Target, arsenate reductase from Pseudomonadota: MITIYHNPRCSKSRETLALVQAASERLGEPVEIVEYLKEPPSLATLRQLHTMLGVPVREMLRDNEAPYADLGLADPGLTEAELLAAVADNPILLQRPVVVRNRRAAIGRPPENVAPLLA

Starting design, a helical minibinder of 89 residues: MSAEEILERAGELREELERSPSEEAREFGRRLARALALGGEERREEVRELLRELERAIPAFKLAARMLLYAIRQDEKARERERGEERGQ

In silico complex, binder last:
């Protein structure tokens, strides 16, 4: 199973989905598309994504969305747990796309970053 | 976020505060429980004021308080927009 946290209005998300679908056909693995703005990931799911991504939580955040400024998320004193809770409450903050396969994850920015997952 | 969801989240925050090892945080939890027992606009005003105090007073709960205050502001904007549309009709 290959899961993609997808925003259809984002070009990098659409390009990454195309790579995932091509890999799905080649590998014989199904694709799960999660439109995270319609079906927001839980805090538990976001913690799992963070662990699989292996990057600082701030790489999972979009810093150009209104809640980022409105909640003061630029504050370096905020913990990773606090930042993930803010994403759970405000899913627009989630950096996209995120691809998950075999308990590993990558952010498709640029889309080719997911290629190692799909090999 | 709906007004009902905001109150549910405030109740969850109250529980977290009452389970805190900090006596100051537990006191905020008891105050929040009393505010949530009020009704109508009085409850809303008391919860908002307590959240502002909590945001300033206890670093561990600063963002949690801010997130609820943000949700309250967004709900108020949505309701003001609705009242404006009704008057315009």
């Amino acid at each position: 199973m290959i899961t993609i946290y997808h925003n259809p209005r984002c070009s990098k998300s659409r390009e990454t989905l195309a790579l995932v679908q091509a890999a799905s056909e080649r590998l014989g693995e199904p694709v799960e598309i999660v439109e995270y703005l319609k079906e927001p990931p839980s805090l538990a799911t976001l913690r799992q994504l963070h662990t699989m991504l292996g990057v600082p939580v701030r790489e999972m955040l979009r810093d150009n969305e209104a809640p980022y400024a409105d909640l003061g998320l630029a504050d370096p004193g905020l913990t990773e747990a606090e930042l993930l809770a803010a994403v759970a409450d405000n899913p627009i903050l989630l950096q996209r796309p995120v691809v998950v396969r075999n308990r590993r994850a990558a952010i498709g920015r640029p889309p080719e970053n997911v290629a190692p997952l799909l090999a | 976020m709906s007004a009902e969801e905001i109150l549910e989240r405030a109740g969850e925050l109250r529980e977290e505060l009452e389970r805190s090892p900090s006596e100051e945080a537990r006191e905020f939890g008891r105050r929040l429980a009393r505010a949530l027992a009020l009704g109508g606009e009085e409850r809303r005003e008391e919860v908002r004021e307590l959240l502002r105090e909590l945001e300033r007073a206890i670093p561990a709960f600063k963002l949690a308080a801010r997130m609820l205050l943000y949700a309250i502001r967004q709900d108020e904007k949505a309701r003001e927009r609705e009242r404006g549309e009704e008057r315009g009709q």

The site is a hydrophobic patch formed by target L71, L73, L78, A85 and A86, together with the acidic D70, E82 and D89. It spans helical surface and the intervening loop, which holds L73 and L78. The binder meets it with L63, R66, M67 and Y70 from helix 4 and with R9 from helix 1.

Every structure here, and every gain or loss in binding, is a computational estimate rather than a measurement. Each step alters the running best, initially the starting design, and is compared with it.

Step 1. What does R9E + L63I + Y70Q do? Binder R9 forms a salt bridge with target D89, and L63 rests against target L73, L78 and E82. Y70 lies on target D70 and L71 and hydrogen-bonds to D70.

Result: Predicted affinity is lower, and no reliable bound arrangement emerges. Glutamate may repel target D89, while glutamine lacks the broad tyrosine ring, but the three effects cannot be separated.

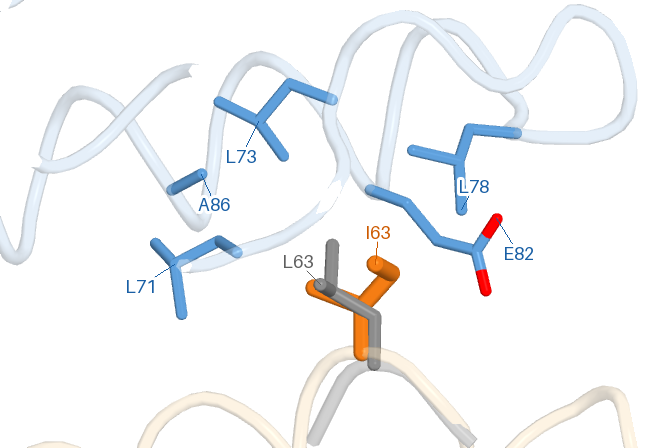
L63I is overlaid on the earlier pose near target L73, L78 and E82, with the old side chain gray, the new one orange and target residues blue. Dashes in these pictures mark polar contacts in a single prediction; some don't hold up in repeat predictions, and the text doesn't count them.

Step 2. How does L13A + F28E + A60S fare? Binder L13 in helix 1 and F28 in helix 2 have no lasting target contact, and A60 in helix 4 only grazes target E82.

Result: The variant is predicted to bind worse, and its placement is uncertain. Interface contacts offer little explanation, though losing two large hydrophobic side chains could loosen the binder's own fold.

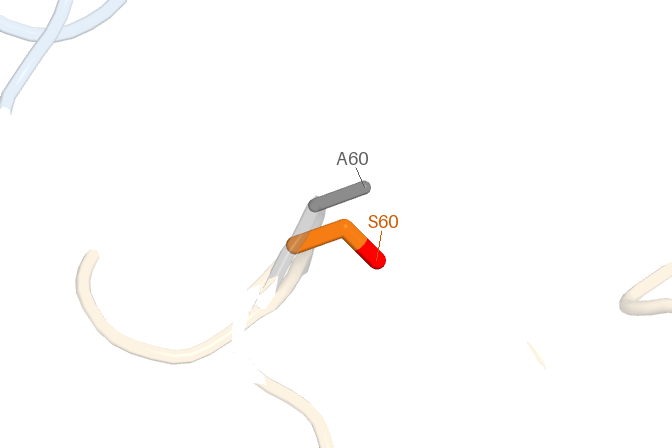
A60S is shown with no target residue near enough to draw.

Step 3. What follows from R9E + E27Y + R34E? Binder R9 pairs with target D89, while E27 and R34 in helix 2 do not steadily touch the target.

Result: These substitutions are predicted to impair binding, leaving no dependable model of the complex. Only R9E alters a direct contact, so facing target D89 with a like charge is a plausible cause, although helix 2 may contribute.

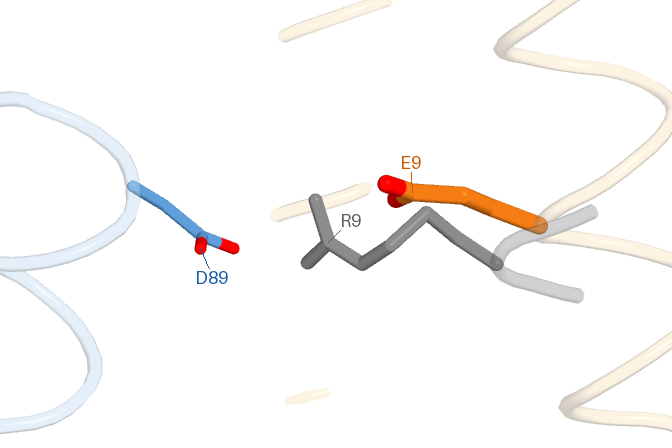
R9E appears beside target D89.

Step 4. What about L63Q + R66P + R73K, all in helix 4? Binder L63 touches target L73, L78 and E82. R66 lies against target L71 and hydrogen-bonds to its backbone, while R73 has no regular target partner.

Result: Predicted affinity is lower, with no convincing pose. Glutamine brings a polar group to a leucine-rich patch. Proline cannot donate the hydrogen bond and probably distorts the main binding helix.

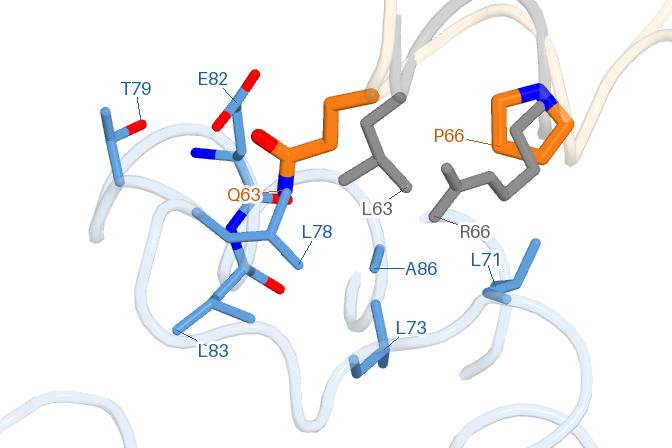
L63Q and R66P are laid onto the earlier pose near target L71, L73, L78 and E82.

Step 5. What happens with L63F + R66K + M67L? Binder L63 meets target L73, L78 and E82, R66 holds the backbone of target L71, and M67 lies across target L71, A85, A86 and D89.

Result: This design is predicted to bind far better and becomes the running best. F63 keeps the leucine's partners and adds target A86. K66 preserves the backbone hydrogen bond, and L67 touches the same residues as the methionine. Elsewhere, binder M1 now reaches target D89, and Y70 reaches target N90. The aromatic ring probably fills the patch more completely, and the less flexible leucine may settle more readily against the target's alanines. No single substitution can take the credit.

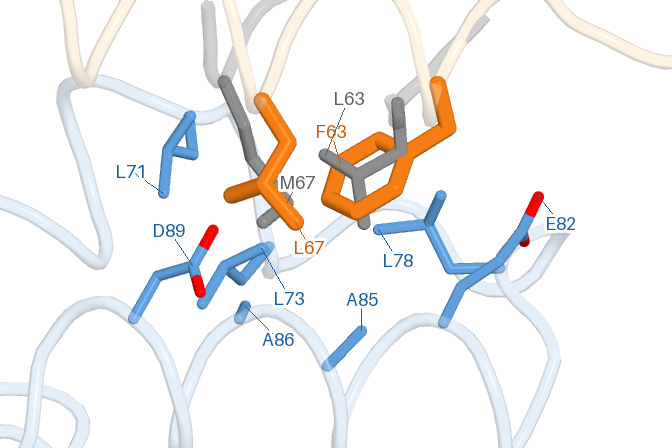
M67L and L63F are shown among target L71, L73, L78, E82, A85, A86 and D89.

Step 6. How does the design respond to R9E + K66I + Y70L? Binder R9 bridges to target D89, and K66 bonds to the backbone of target L71. Y70 contacts target P67, D70, L71 and N90, with a hydrogen bond to D70.

Result: Predicted affinity is much lower, and the binder cannot be placed reliably. None of the new side chains can reproduce its predecessor's polar interaction, which likely leaves the hydrophobic contacts poorly anchored.

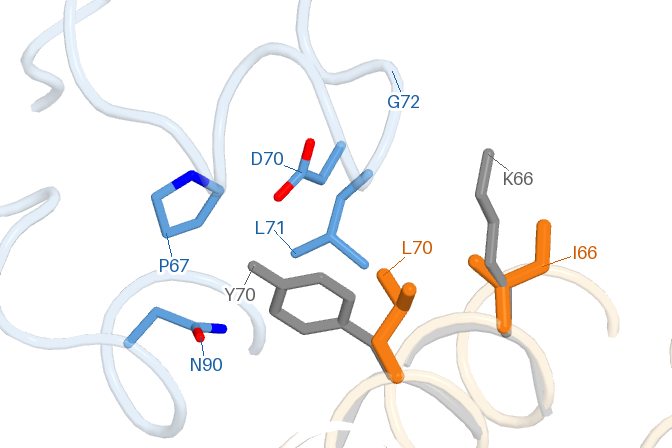
Y70L and K66I are superimposed on the earlier pose beside target P67, D70, L71 and N90.

Step 7. What is the effect of M1W + K66R + Y70R? Binder M1, at the start of the chain, touches target D89. K66 engages target L71, and Y70 covers target P67, D70, L71 and N90.

Result: The set is predicted to impair binding severely, and its contacts are unresolved. Arginine might seem suited to acidic target D70, but it may be a poor replacement for the ring's packing. The bulky tryptophan could also interfere.

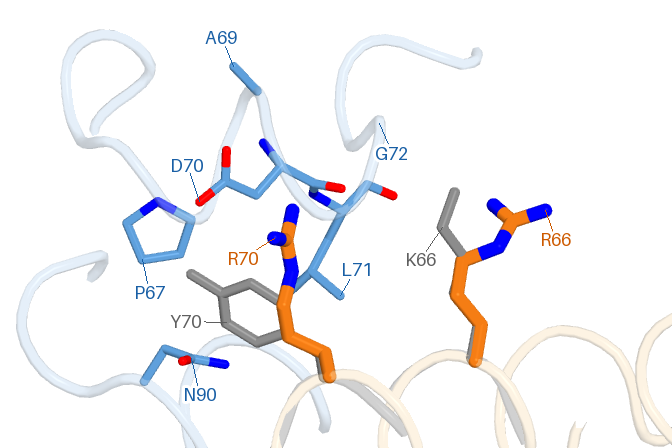
Y70R and K66R are placed on the earlier pose near target P67, D70, L71 and N90.

Step 8. What comes of E49A + L51S + E80R? Binder E49 and L51 sit in helix 3 and E80 in helix 4, all without persistent target contacts.

Result: The variant is predicted to bind far worse, with no trustworthy pose. The contacts do not explain this; an indirect effect on the binder's helices is possible.

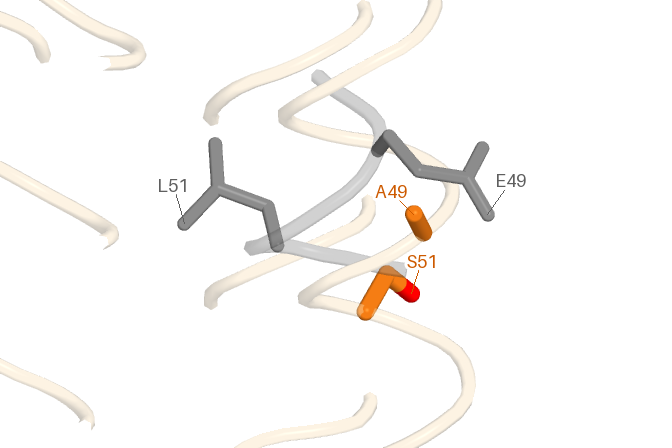
E49A and L51S are overlaid on the earlier pose, with no target residue close enough to show.

Step 9. What does R9K + L67M + Y70I bring? Binder R9 pairs with target D89, L67 sits on target L71, A85, A86 and D89, and Y70 hydrogen-bonds to target D70 while packing around it.

Result: Predicted affinity is far lower, and the bound geometry is unclear. Lysine keeps the charge, and methionine restores the starting residue. Y70I is chemically the largest change, removing both ring and hydroxyl, though all three may matter.

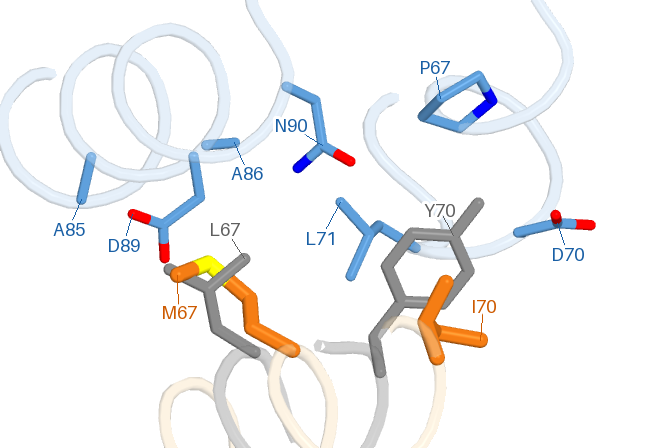
L67M and Y70I appear with target P67, D70, L71, A85, A86, D89 and N90.

Step 10. How does R9S + L67E + Y70F compare? Binder R9 supplies the salt bridge to target D89, L67 covers target L71, A85, A86 and D89, and Y70 supplies the hydrogen bond to target D70.

Result: It is predicted to bind much worse, and no clear complex forms in the model. Serine is short and uncharged, and phenylalanine lacks the hydroxyl. Glutamate at 67 is probably costly too, putting a negative charge against hydrophobic residues and near target D89.

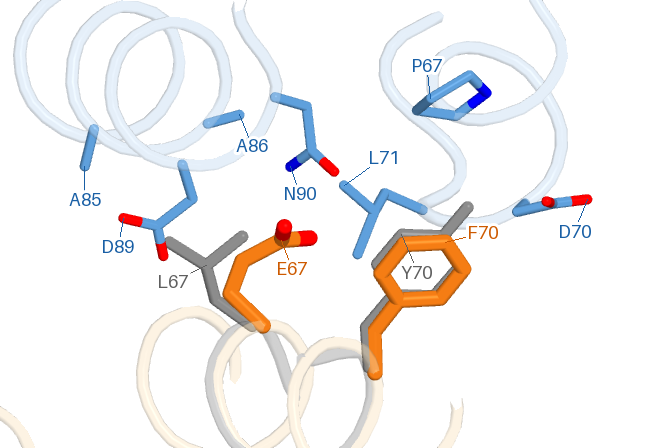
L67E and Y70F are laid onto the earlier pose by target D70, L71, A85, A86 and D89.

Step 11. What happens with E5Q + E49A + D75E? These binder residues lie in helices 1, 3 and 4 respectively, and none keeps contact with the target.

Result: Predicted affinity is higher, and all three substitutions pass into the running best. The new residues make no steady target contact either, so the contacts give no explanation. Removing two negative charges might ease approach to an acidic site. E49A also appears in step 8, so it is not decisive alone.

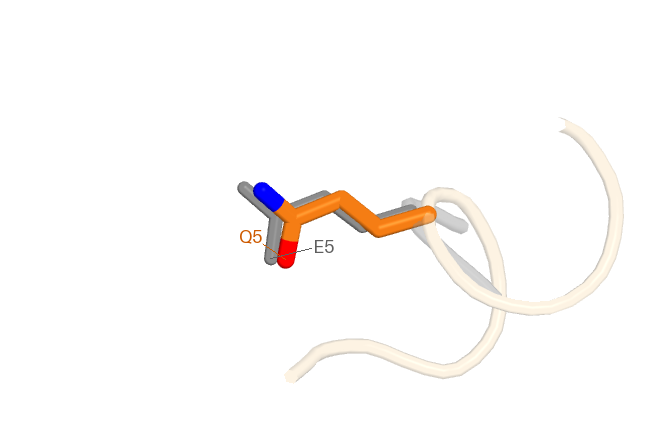
E5Q is shown without any target residue in drawing range.

Step 12. What about R9N + F63L + Y70R? Binder R9 meets target D89, and F63 nestles against target L73, L78, E82 and A86. Y70 spans target P67, D70, L71 and N90.

Result: The combination is predicted to impair binding greatly, with no secure placement. Giving up both interface rings along with the charge at position 9 probably removes too much of the fit.

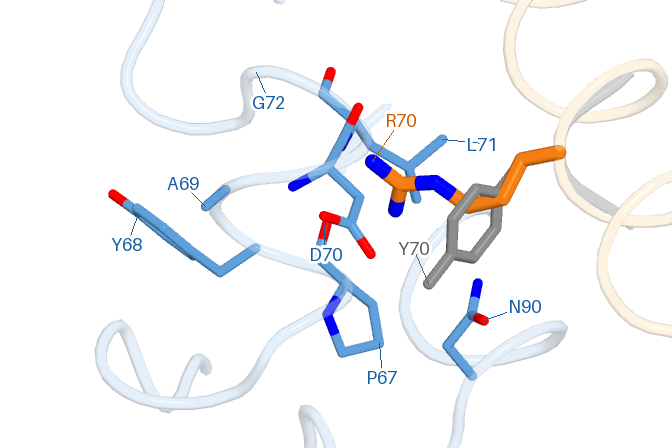
Y70R is superimposed on the earlier pose near target P67, D70, L71 and N90.

Step 13. What follows from R9P + L67K + Y70I? Binder R9 pairs with target D89, L67 contacts target L71, A85, A86 and D89, and Y70 bonds to target D70.

Result: Predicted affinity is much lower, and the new contacts cannot be assigned. Proline may disrupt helix 1, and isoleucine cannot make the tyrosine's hydrogen bond. Lysine could in principle pair with target D89, but its charge likely sits badly on the mostly nonpolar surface.

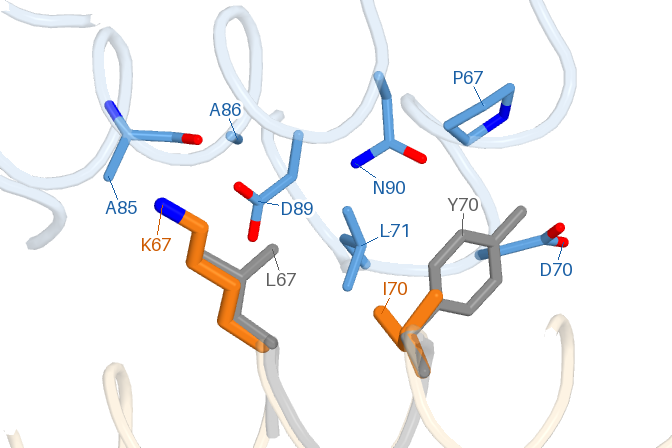
Y70I and L67K are set on the earlier pose beside target D70, L71, A85, A86 and D89.

Step 14. How does G11R + F63A + L67V fare? Binder G11 in helix 1 has no stable target partner. F63 and L67 together cover the target's hydrophobic patch and both touch its A86.

Result: The design is predicted to bind far worse, without a well-defined pose. Alanine and valine remain nonpolar but are smaller, suggesting that side-chain reach matters as well as hydrophobicity. An effect of G11R cannot be excluded.

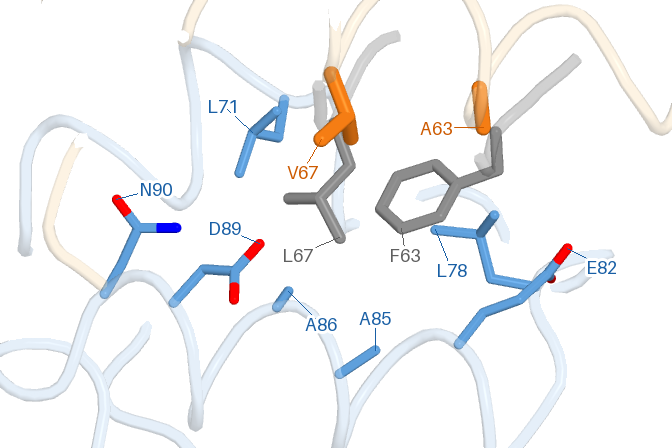
L67V and F63A are overlaid on the earlier pose near target L71, L78, E82, A85 and A86.

Step 15. What does R9E + L67R + Y70W do? Binder R9 and L67 both touch target D89, with L67 also on target L71, A85 and A86. Y70 hydrogen-bonds to target D70.

Result: These changes are predicted to impair binding sharply, and the binder's position is uncertain. Likely reasons include repulsion between E9 and target D89 and a charged arginine on the hydrophobic patch. Tryptophan is aromatic, but its larger ring and differently placed donor may not suit tyrosine's spot.

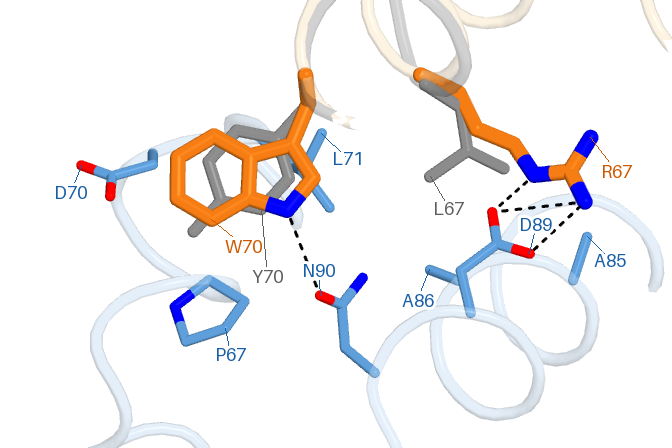
Y70W and L67R are shown with target P67, D70, L71, A85, A86, D89 and N90.

Step 16. What is the effect of F63N + L67I + Y70E? Binder F63 lies on target L73, L78, E82 and A86, L67 on target L71, A85, A86 and D89, and Y70 on target D70 and its neighbours.

Result: Predicted affinity is far lower, with no reliable interface to inspect. Asparagine offers little hydrophobic surface, and glutamate probably repels target D70. Beside these changes, the subtler L67I cannot be judged.

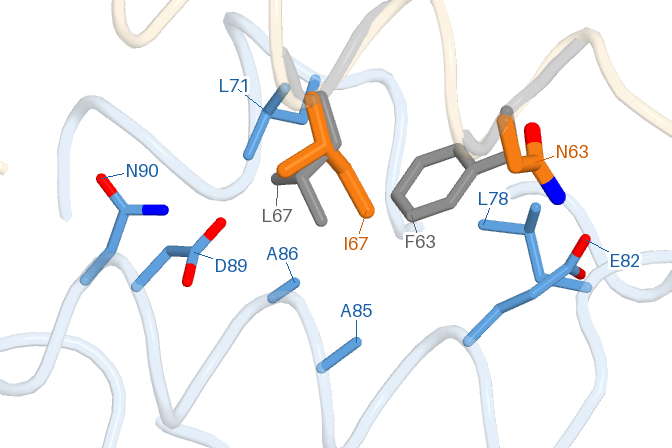
L67I and F63N are laid onto the earlier pose by target L71, L78, E82, A85 and A86.

Step 17. What comes of E46R + L51S + A60R? Binder E46 and L51 in helix 3 and A60 in helix 4 have no sustained contact with the target.

Result: The variant is predicted to bind better and becomes the running best. None of the new side chains gains a steady target contact that would explain it. A more positive binder may suit this acidic site, but step 8 also shifts the charge that way, so location would have to matter. With E49A and L51S now both carried forward, E80R is the likeliest problem in that step, although the backgrounds differ.

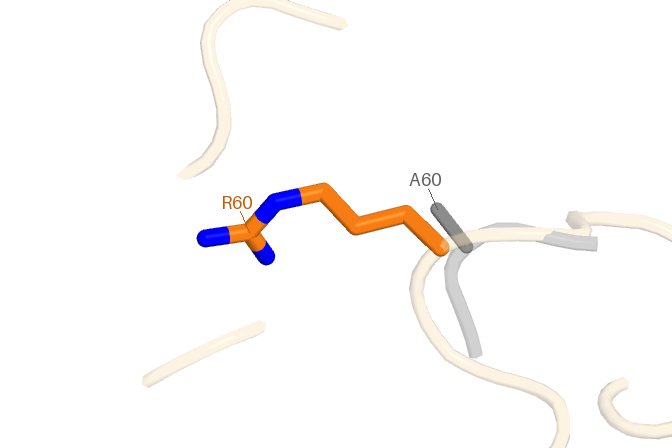
A60R is shown with no target residue close enough to include.

Step 18. How does the design respond to F63L + K66R + G84E? Binder F63 touches target L73, L78, E82 and A86, and K66 bonds to the backbone of target L71. G84, late in helix 4, has no lasting target contact.

Result: Predicted affinity is much lower. L63 retains only target E82, whereas R66 keeps both the packing and the hydrogen bond at target L71, and E84 stays out of the interface. Lost hydrophobic coverage at 63 is therefore the likeliest cause. Leucine does reach target L73 and L78 in the starting design, but phenylalanine seems to do so more dependably.

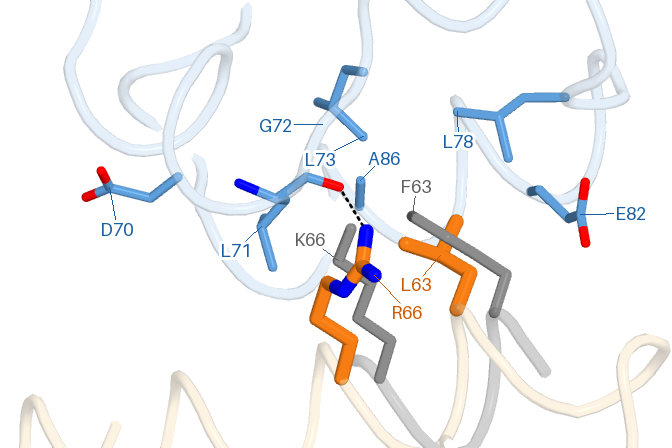
F63L and K66R appear near target L71, L73, L78, E82 and A86.

The overall best design comes from step 17 and is predicted to bind far better than the start, with a confidently modelled interface. It carries E5Q + E46R + E49A + L51S + A60R + L63F + R66K + M67L + D75E.

Final design: MSAEQILERAGELREELERSPSEEAREFGRRLARALALGGEERRERVRALSRELERAIPRFKFAAKLLLYAIRQEEKARERERGEERGQ

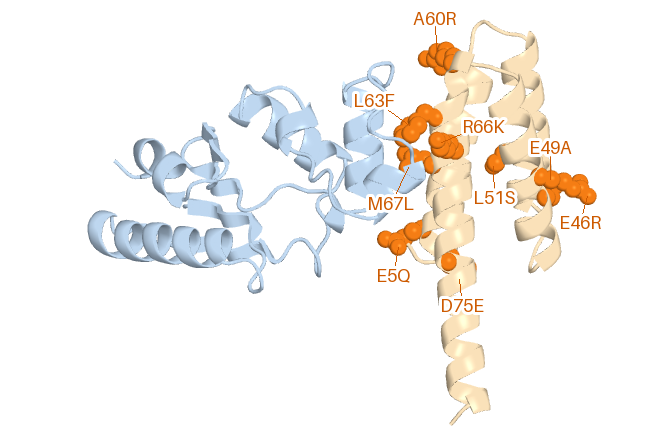
The whole final complex shows the target in pale blue, the binder in pale orange and side chains that differ from the start as orange spheres.

What does this target want from a binder? The predictions favor a helix that covers its hydrophobic patch, supported by polar contacts. Binder position 63 does best with phenylalanine, reaching target L73, L78, E82 and A86, and position 67 with leucine, on target L71, A85 and A86. Position 66 suits a long hydrogen-bond donor for the backbone of target L71: lysine is retained, though arginine makes the same contact. Tyrosine at 70 combines a hydrogen bond to target D70 with packing on target P67, L71 and N90. Arginine at 9 pairs with target D89, which binder M1 also touches.

The predictions disfavor small or polar residues at 63, charges at 67, proline in the contacting helices, and replacement of R9 or Y70. Away from the interface, reducing negative charge accompanies both predicted gains and a large predicted loss, so it is no general rule. Because every step combines substitutions, these preferences are inferred from patterns across variants.